Client: The target is Campylobacter epoxyqueuosine reductase QueH: MLVHICCSVDSDYFLKRLCATQDKSKITAYFYDPNIHPYSEYLLRLNDVKRSCKKLGIALIAGEYDYESWLKGTKGLENEPEKGERCKYCFDFRLENTAKKALELGKKCITTTLLMSPKKEFKLLEKRLKEISQKYNIEYLAPDFRKGGGTSEQFANAKKEQLYHQNYCGCLYALNMSRAEAHLSELSCPISKQIQPASALERIKLYKKVEKYEKSSSAFELRKTRIQNYRLISASLEIDSKIKPSYILFGSLLPKEKSSFKLEKKAHIACVKDYIWLVDLKTFNKIAKTKYKSTKELYFSAPSLKKELKVRQKLSGMLSNNPIIVLDKIKTANYTLKLKSLSFSSTTEILSKI

The starting minibinder is: MEQRVRLMKIGDFLFAPLFVDGKVKSEIEIPLSFLWSEKFAVEFLERYNQRELKKELGVEISEDLKEQIKEQVKEIFSQ

Folding the sequences together gives this model.
Amino acid sequence: MLVHICCSVDSDYFLKRLCATQDKSKITAYFYDPNIHPYSEYLLRLNDVKRSCKKLGIALIAGEYDYESWLKGTKGLENEPEKGERCKYCFDFRLENTAKKALELGKKCITTTLLMSPKKEFKLLEKRLKEISQKYNIEYLAPDFRKGGGTSEQFANAKKEQLYHQNYCGCLYALNMSRAEAHLSELSCPISKQIQPASALERIKLYKKVEKYEKSSSAFELRKTRIQNYRLISASLEIDSKIKPSYILFGSLLPKEKSSFKLEKKAHIACVKDYIWLVDLKTFNKIAKTKYKSTKELYFSAPSLKKELKVRQKLSGMLSNNPIIVLDKIKTANYTLKLKSLSFSSTTEILSKI
Amino acid sequence: MEQRVRLMKIGDFLFAPLFVDGKVKSEIEIPLSFLWSEKFAVEFLERYNQRELKKELGVEISEDLKEQIKEQVKEIFSQ
Repeated sequence: MLVHICCSVDSDYFLKRLCATQDKSKITAYFYDPNIHPYSEYLLRLNDVKRSCKKLGIALIAGEYDYESWLKGTKGLENEPEKGERCKYCFDFRLENTAKKALELGKKCITTTLLMSPKKEFKLLEKRLKEISQKYNIEYLAPDFRKGGGTSEQFANAKKEQLYHQNYCGCLYALNMSRAEAHLSELSCPISKQIQPASALERIKLYKKVEKYEKSSSAFELRKTRIQNYRLISASLEIDSKIKPSYILFGSLLPKEKSSFKLEKKAHIACVKDYIWLVDLKTFNKIAKTKYKSTKELYFSAPSLKKELKVRQKLSGMLSNNPIIVLDKIKTANYTLKLKSLSFSSTTEILSKI
Repeated sequence: MEQRVRLMKIGDFLFAPLFVDGKVKSEIEIPLSFLWSEKFAVEFLERYNQRELKKELGVEISEDLKEQIKEQVKEIFSQ
């Protein structure tokens, strides 16, 4: 039997229930979710499914991230509502691939953890699975593990097993339509894979540590925490009417999103408008204990937030939101700063060794 | 080994998954405003993908991928 896997929360419970009536050695899990955006969220879900399947002793095949093929098939469906024609396409894309994969592997039957979806009628999902199974001439199984308190048991199991719980189906179109701008920005690390709070990359590292502690039988606690979060959306710096390389430190807020000012002399550090800090690259390197050769290099190999905080702490204080702008040199010139950023509340996870 | 990139503008961000033999190996996400010129955008994407290709696969960026980057950056900046 080949079992299509959408996420660890659904799959851990579904596979446990399936093993109560099926021989575990005859079950193969198949992670095939090319719809997931961004790629870091895809990796996060895949890695947690790998952790779950390893603990269960169930064989897992990681399918290909066929994102480009999936995306091409969404042409003309971009504005479809949730549960509309795009969602039907997405289900078929994944389950047809699963049927083909099952035939390639000599598997006799298919099923899917998408049957655990709380937002769709079970009979509609079963009907689509049956139609696809008939198209590919393969058997199907459609257990209703949601009934009889099954949904509540699934979430209790996810909490017990400390599984990654996703906040959206994975589709970029659903993400753009159903989420505030801050959610898309929160998931991403918009500066050269710099690990930012509540990002998918932060969670990938977190759940790797969870798995490490589980394997070593180390005591640990995984807790929710609330943080004041920040994301840079756009920025530019004009020096004498020409856009120049500049690097904006994490936590920089400019309420009016634009400021123009003049500097009458060169400096290593300048505070303008009693609020905006300019720092040259040499001084940034000294405070942050880094060796960047130019401001452009900060985009290619961003510093850790810990190193950026050292600079913020020295200039405006650790809890401050003053804009701090890194330049190659601070010269006598007219400056125009444009800066758009978001400050918002996030909930994320913290791992504590006990 | 076929190397491909697809540049996508999503809100204020550029997303650029790197494909090798049809499979995503890396993705970049960056505010579009940081790519203030075609020349810088090409330089940034070439250097970033070169680093990722070397890190993930131990290979060099192909001339075909460099041409793809130039072409797609031109499309993004023409909007």

Consultant: Every structure and outcome here is a computed prediction, with no binding measured.

Client: Does the binder mutant with p.Phe19Arg and p.Leu32Ser weaken or strengthen the association?

Consultant: It is predicted to do neither, so the parent sequence stays. On binder strand 2, Arg19 replaces packing against target Glu68 with salt bridges to target Glu64 and Glu68 and a hydrogen bond to the Tyr65 backbone. Binder Arg4 loses its own bridge to Glu68, perhaps cancelling the gain. Position 32 makes no lasting contact either way.

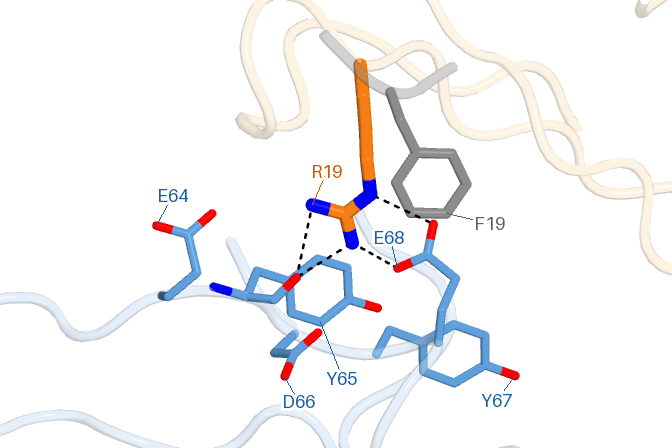
The p.Phe19Arg change near target Glu64, Tyr65 and Glu68, with the old side chain gray, the new one orange and target residues blue. The close-ups each come from a single predicted structure, whose polar contacts are dashed; some don't hold up in repeat predictions, and the text doesn't count them.

Client: Is p.Met8Leu with p.Pro17Leu an upgrade or a downgrade?

Consultant: A predicted upgrade, and this becomes the parent sequence. On binder strand 1, Leu8 keeps methionine's contact with target Tyr67 and adds target Leu71. Binder Leu17 also reaches Tyr67, which proline does not. Better coverage of this hydrophobic patch probably helps, as may removing proline from a strand.

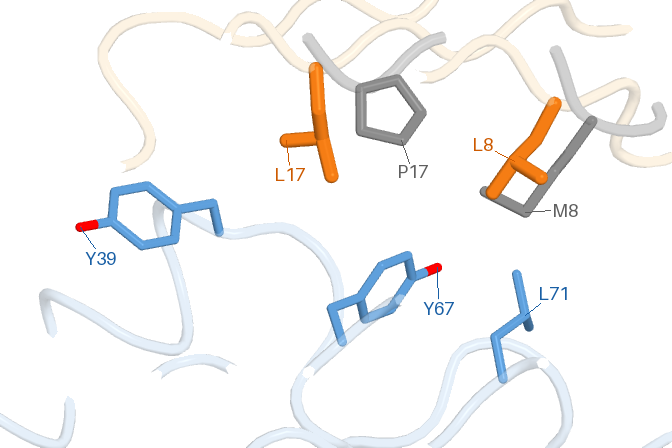
The p.Met8Leu and p.Pro17Leu changes near target Tyr39, Tyr67 and Leu71.

Client: Do p.Phe34Trp and p.Phe40Trp bring stronger binding than the parent sequence has?

Consultant: Yes, stronger binding is predicted, and both carry forward. In the binder's loop, Trp34 retains target Leu232 and Tyr299 and adds Ile191. On binder helix 1, Trp40 meets target Lys296, Tyr299 and Phe300, as phenylalanine does. Larger rings may fill this surface better, though neither change can be credited alone.

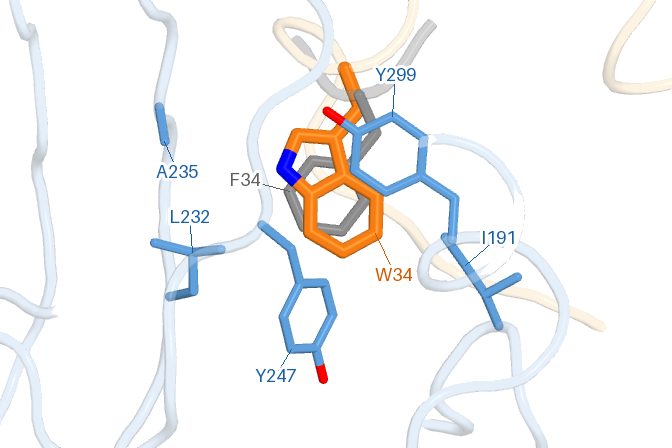
The p.Phe34Trp change near target Ile191, Leu232 and Tyr299.

Client: Would you keep or drop p.Arg6Lys with p.Trp40Phe?

Consultant: Drop it; predicted binding suffers. Binder Arg6 forms a salt bridge with target Glu68, which lysine only grazes despite its matching charge. The smaller ring at binder position 40 loses target Phe300 here. Either loss could matter.

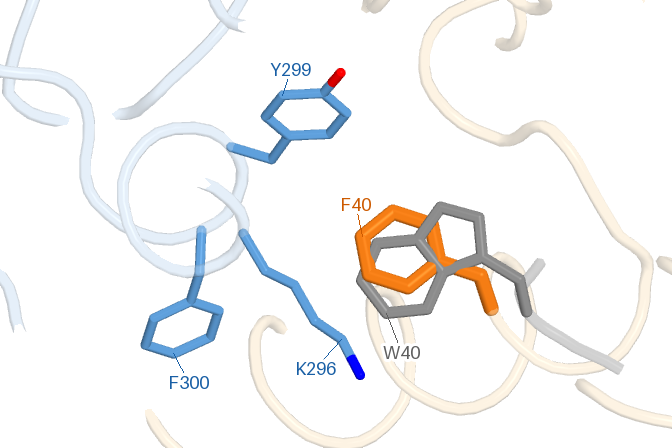
The p.Trp40Phe change near target Lys296, Tyr299 and Phe300.

Client: Does p.Trp34Ala with p.Arg47Tyr weaken or strengthen the association?

Consultant: It weakens it greatly in the model. Alanine is too small to reproduce tryptophan's packing against target Ile191, Leu232 and Tyr299. On binder helix 1, Tyr47 still rests against target Phe300 but, being neutral, loses arginine's salt bridge to target Glu297.

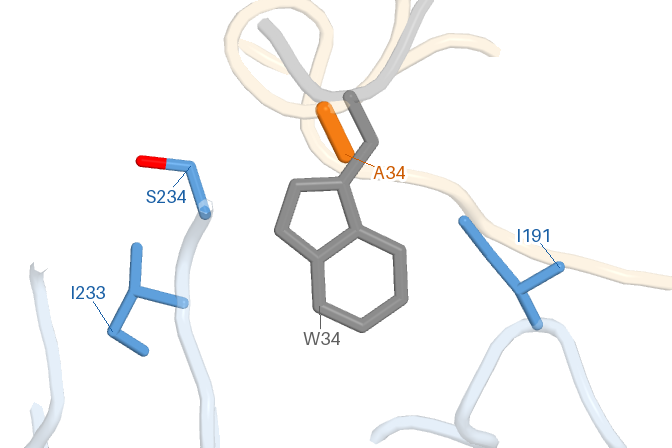
The p.Trp34Ala change near target Ile191 and Ser234, with the old binder overlaid on the new pose.

Client: Is p.Ser33Gln with p.Arg47His an upgrade or a downgrade?

Consultant: A large predicted downgrade. In the binder's loop, Gln33 stays against target Ser234 but lacks serine's hydrogen bond to the target Ala235 backbone. Binder His47 keeps target Phe300 without bridging to Glu297, and the binder shifts on the target.

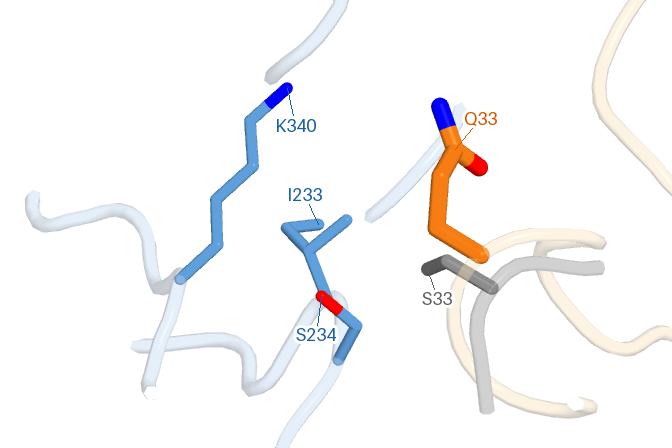
The p.Ser33Gln change near target Ile233, Ser234 and Lys340, with the old binder overlaid on the new pose.

Client: Do p.Glu27Asp and p.Arg47Ile bring stronger binding?

Consultant: No, modelled binding weakens sharply. On binder strand 3, Glu27 hydrogen-bonds to the backbone of target Tyr39 and to both backbone and side chain of target Ser40. Aspartate, one carbon shorter, keeps only the Tyr39 bond. Binder Ile47 also forfeits the bridge to target Glu297, suggesting that packing alone is insufficient there.

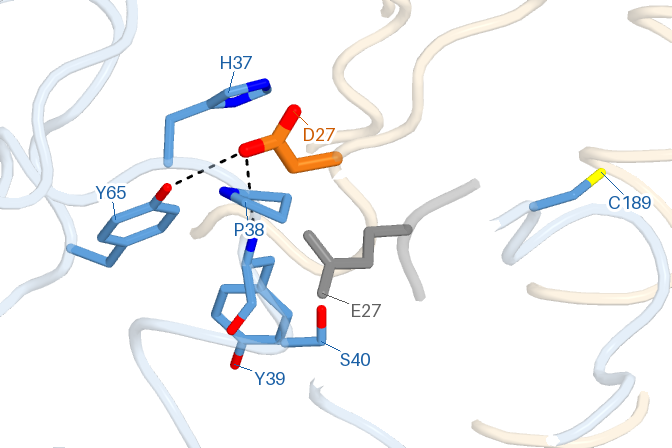
The p.Glu27Asp change near target Pro38, Tyr39 and Ser40.

Client: Would you keep or drop p.Glu29Asp with p.Tyr48Ala?

Consultant: Drop it; expected binding suffers badly. Shortening binder Glu29 trades its salt bridge with target Arg231 for contacts with target Ser188 and Cys189, including a backbone hydrogen bond. Binder position 48 only brushes the target before and after, so contacts don't explain any cost there.

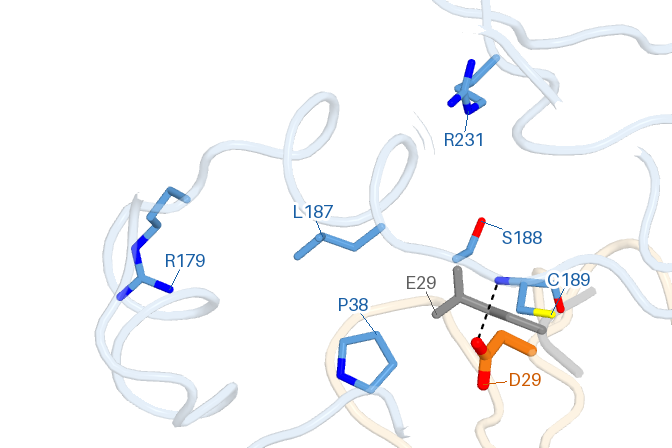
The p.Glu29Asp change near target Ser188, Cys189 and Arg231.

Client: Does p.Ser33Glu with p.Trp40Phe weaken or strengthen the association?

Consultant: It is predicted to weaken it greatly. Binder Glu33 gains a salt bridge to target Lys340 but gives up serine's hold on target Ser234 and Ala235. Binder Phe40 loses steady contact with the target helix. The new charge pair apparently cannot compensate.

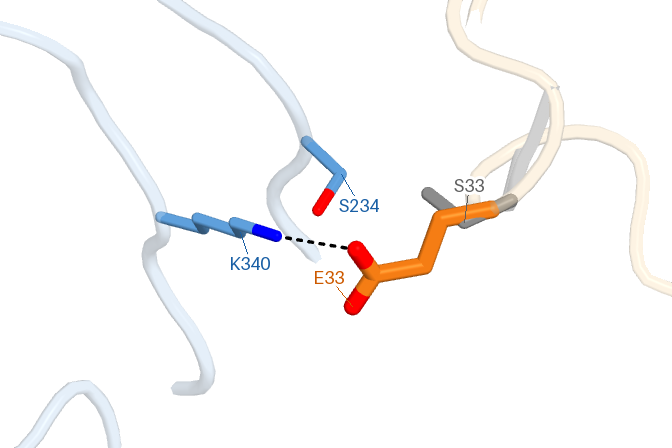
The p.Ser33Glu change near target Ser234 and Lys340, with the old binder overlaid on the new pose.

Client: Is p.Phe13Gln with p.Arg47Tyr an upgrade or a downgrade?

Consultant: A steep downgrade, as computed. On binder strand 2, Phe13 lies against target Arg231 and Ile233, whereas polar glutamine merely skims target Leu184 and Ser185. Binder Tyr47 again lacks the bridge to target Glu297, so the cost may be shared.

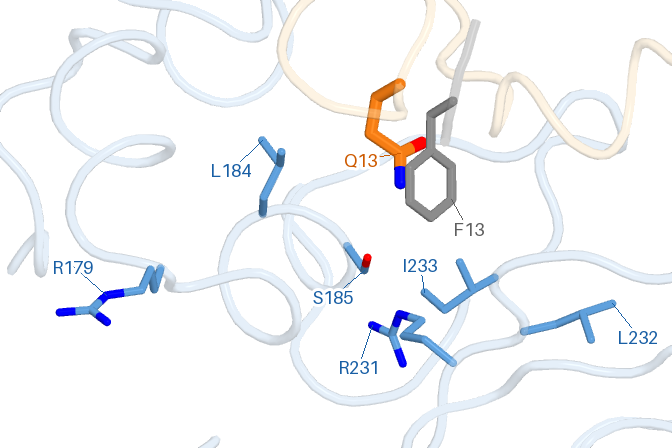
The p.Phe13Gln change near target Leu184, Ser185, Arg231 and Ile233.

Client: Do p.Ile30Asp and p.Ser33Ile bring stronger binding?

Consultant: No, predicted binding is far weaker. Binder Asp30 presses against target Ile191, which isoleucine only grazes, probably an unfavorable place for a charge. Binder Ile33 has no hydroxyl and loses hold of target Ser234 and Ala235, and the binder sits differently.

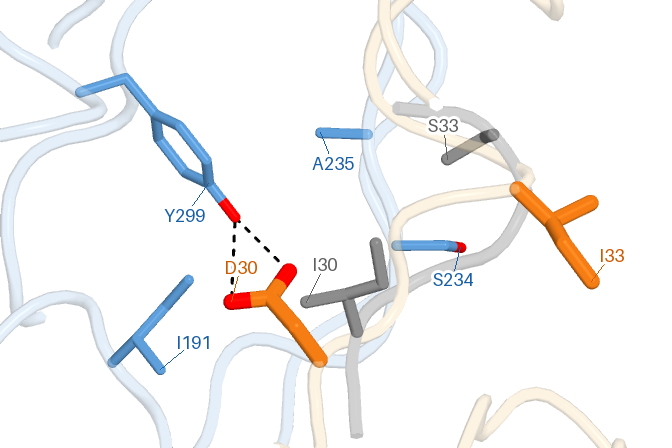
The p.Ile30Asp and p.Ser33Ile changes near target Ile191, Ser234 and Ala235.

Client: Would you keep or drop the mutant with p.Phe44Tyr and p.Glu52Lys?

Consultant: Drop it; modelled binding suffers. On binder helix 1, Tyr44 keeps target Phe300 but loses Tyr299. Reversing the charge at binder position 52 removes its salt bridge with target Lys193.

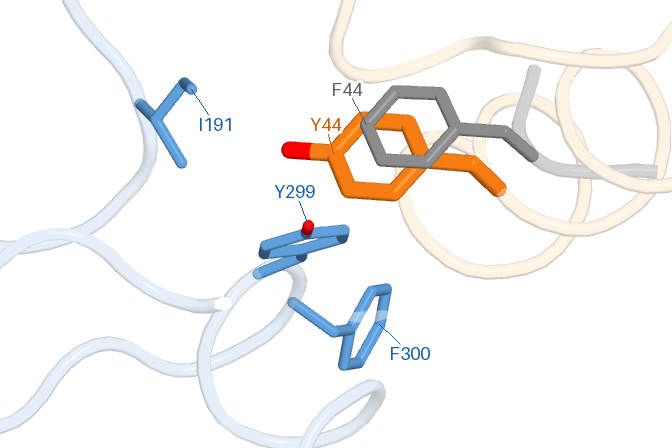
The p.Phe44Tyr change near target Ile191, Tyr299 and Phe300.

Client: Does p.Glu27Thr with p.Trp36Met weaken or strengthen the association?

Consultant: It weakens it severely in the prediction. Binder Thr27, like aspartate, holds target Tyr39 but misses Ser40, again suggesting that reach matters. In the binder's loop, Trp36 covers target Ile243, Pro245 and Tyr299, while the slimmer methionine makes only glancing contacts.

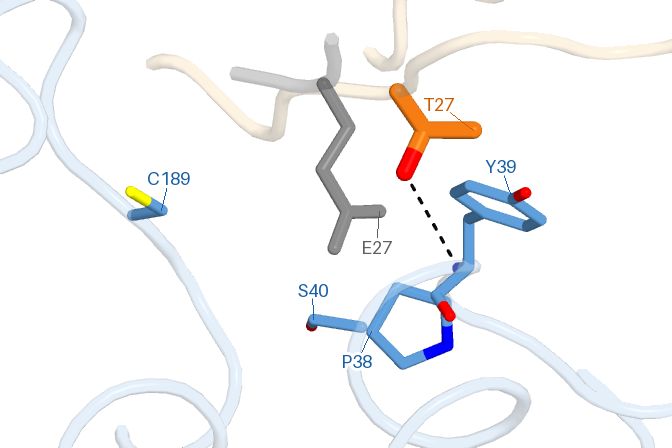
The p.Glu27Thr change near target Pro38, Tyr39 and Ser40.

Client: Is p.Arg6Lys with p.Phe19Val an upgrade or a downgrade?

Consultant: A large predicted downgrade. Both changes loosen the grip on target Glu68: binder Lys6 loses the salt bridge and Val19 the packing. Since arginine seems tolerated at position 19, valine may simply be too short.

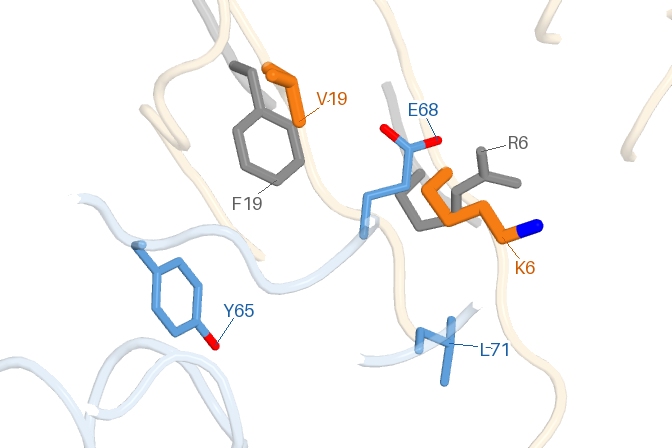
The p.Arg6Lys and p.Phe19Val changes near target Tyr65, Glu68 and Leu71.

Client: Which design is best overall?

Consultant: The one carrying p.Met8Leu, p.Pro17Leu, p.Phe34Trp and p.Phe40Trp, predicted to bind far better than the start: MEQRVRLLKIGDFLFALLFVDGKVKSEIEIPLSWLWSEKWAVEFLERYNQRELKKELGVEISEDLKEQIKEQVKEIFSQ

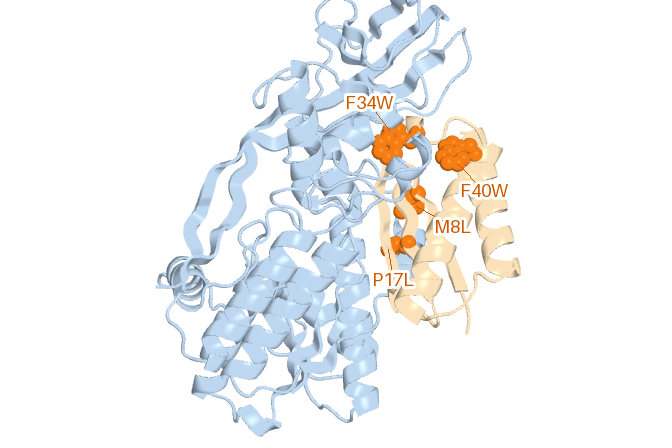
The final complex, with the target pale blue, the binder pale orange and side chains differing from the start as orange spheres.

Client: What does this target want from a binder?

Consultant: The changes come in pairs, so individual roles are inferred. The predictions favor leucines at binder positions 8 and 17 over target Tyr67 and Leu71, and binder Phe13 against target Arg231 and Ile233. They also favor large rings, binder Trp34, Trp36, Trp40 and Phe44, around target Tyr299 and Phe300.

For polar contacts, size appears to matter as well as charge. The favored binder-to-target pairs are Arg6 with Glu68, Glu27 with Tyr39 and Ser40, Glu29 with Arg231, Ser33 with Ala235, Arg47 with Glu297, and Glu52 with Lys193. In the binder, the predictions argue against shrinking the rings, shortening Glu27 or Glu29, enlarging Ser33, replacing Arg6 or Arg47, adding charge at position 30 or reversing it at 52.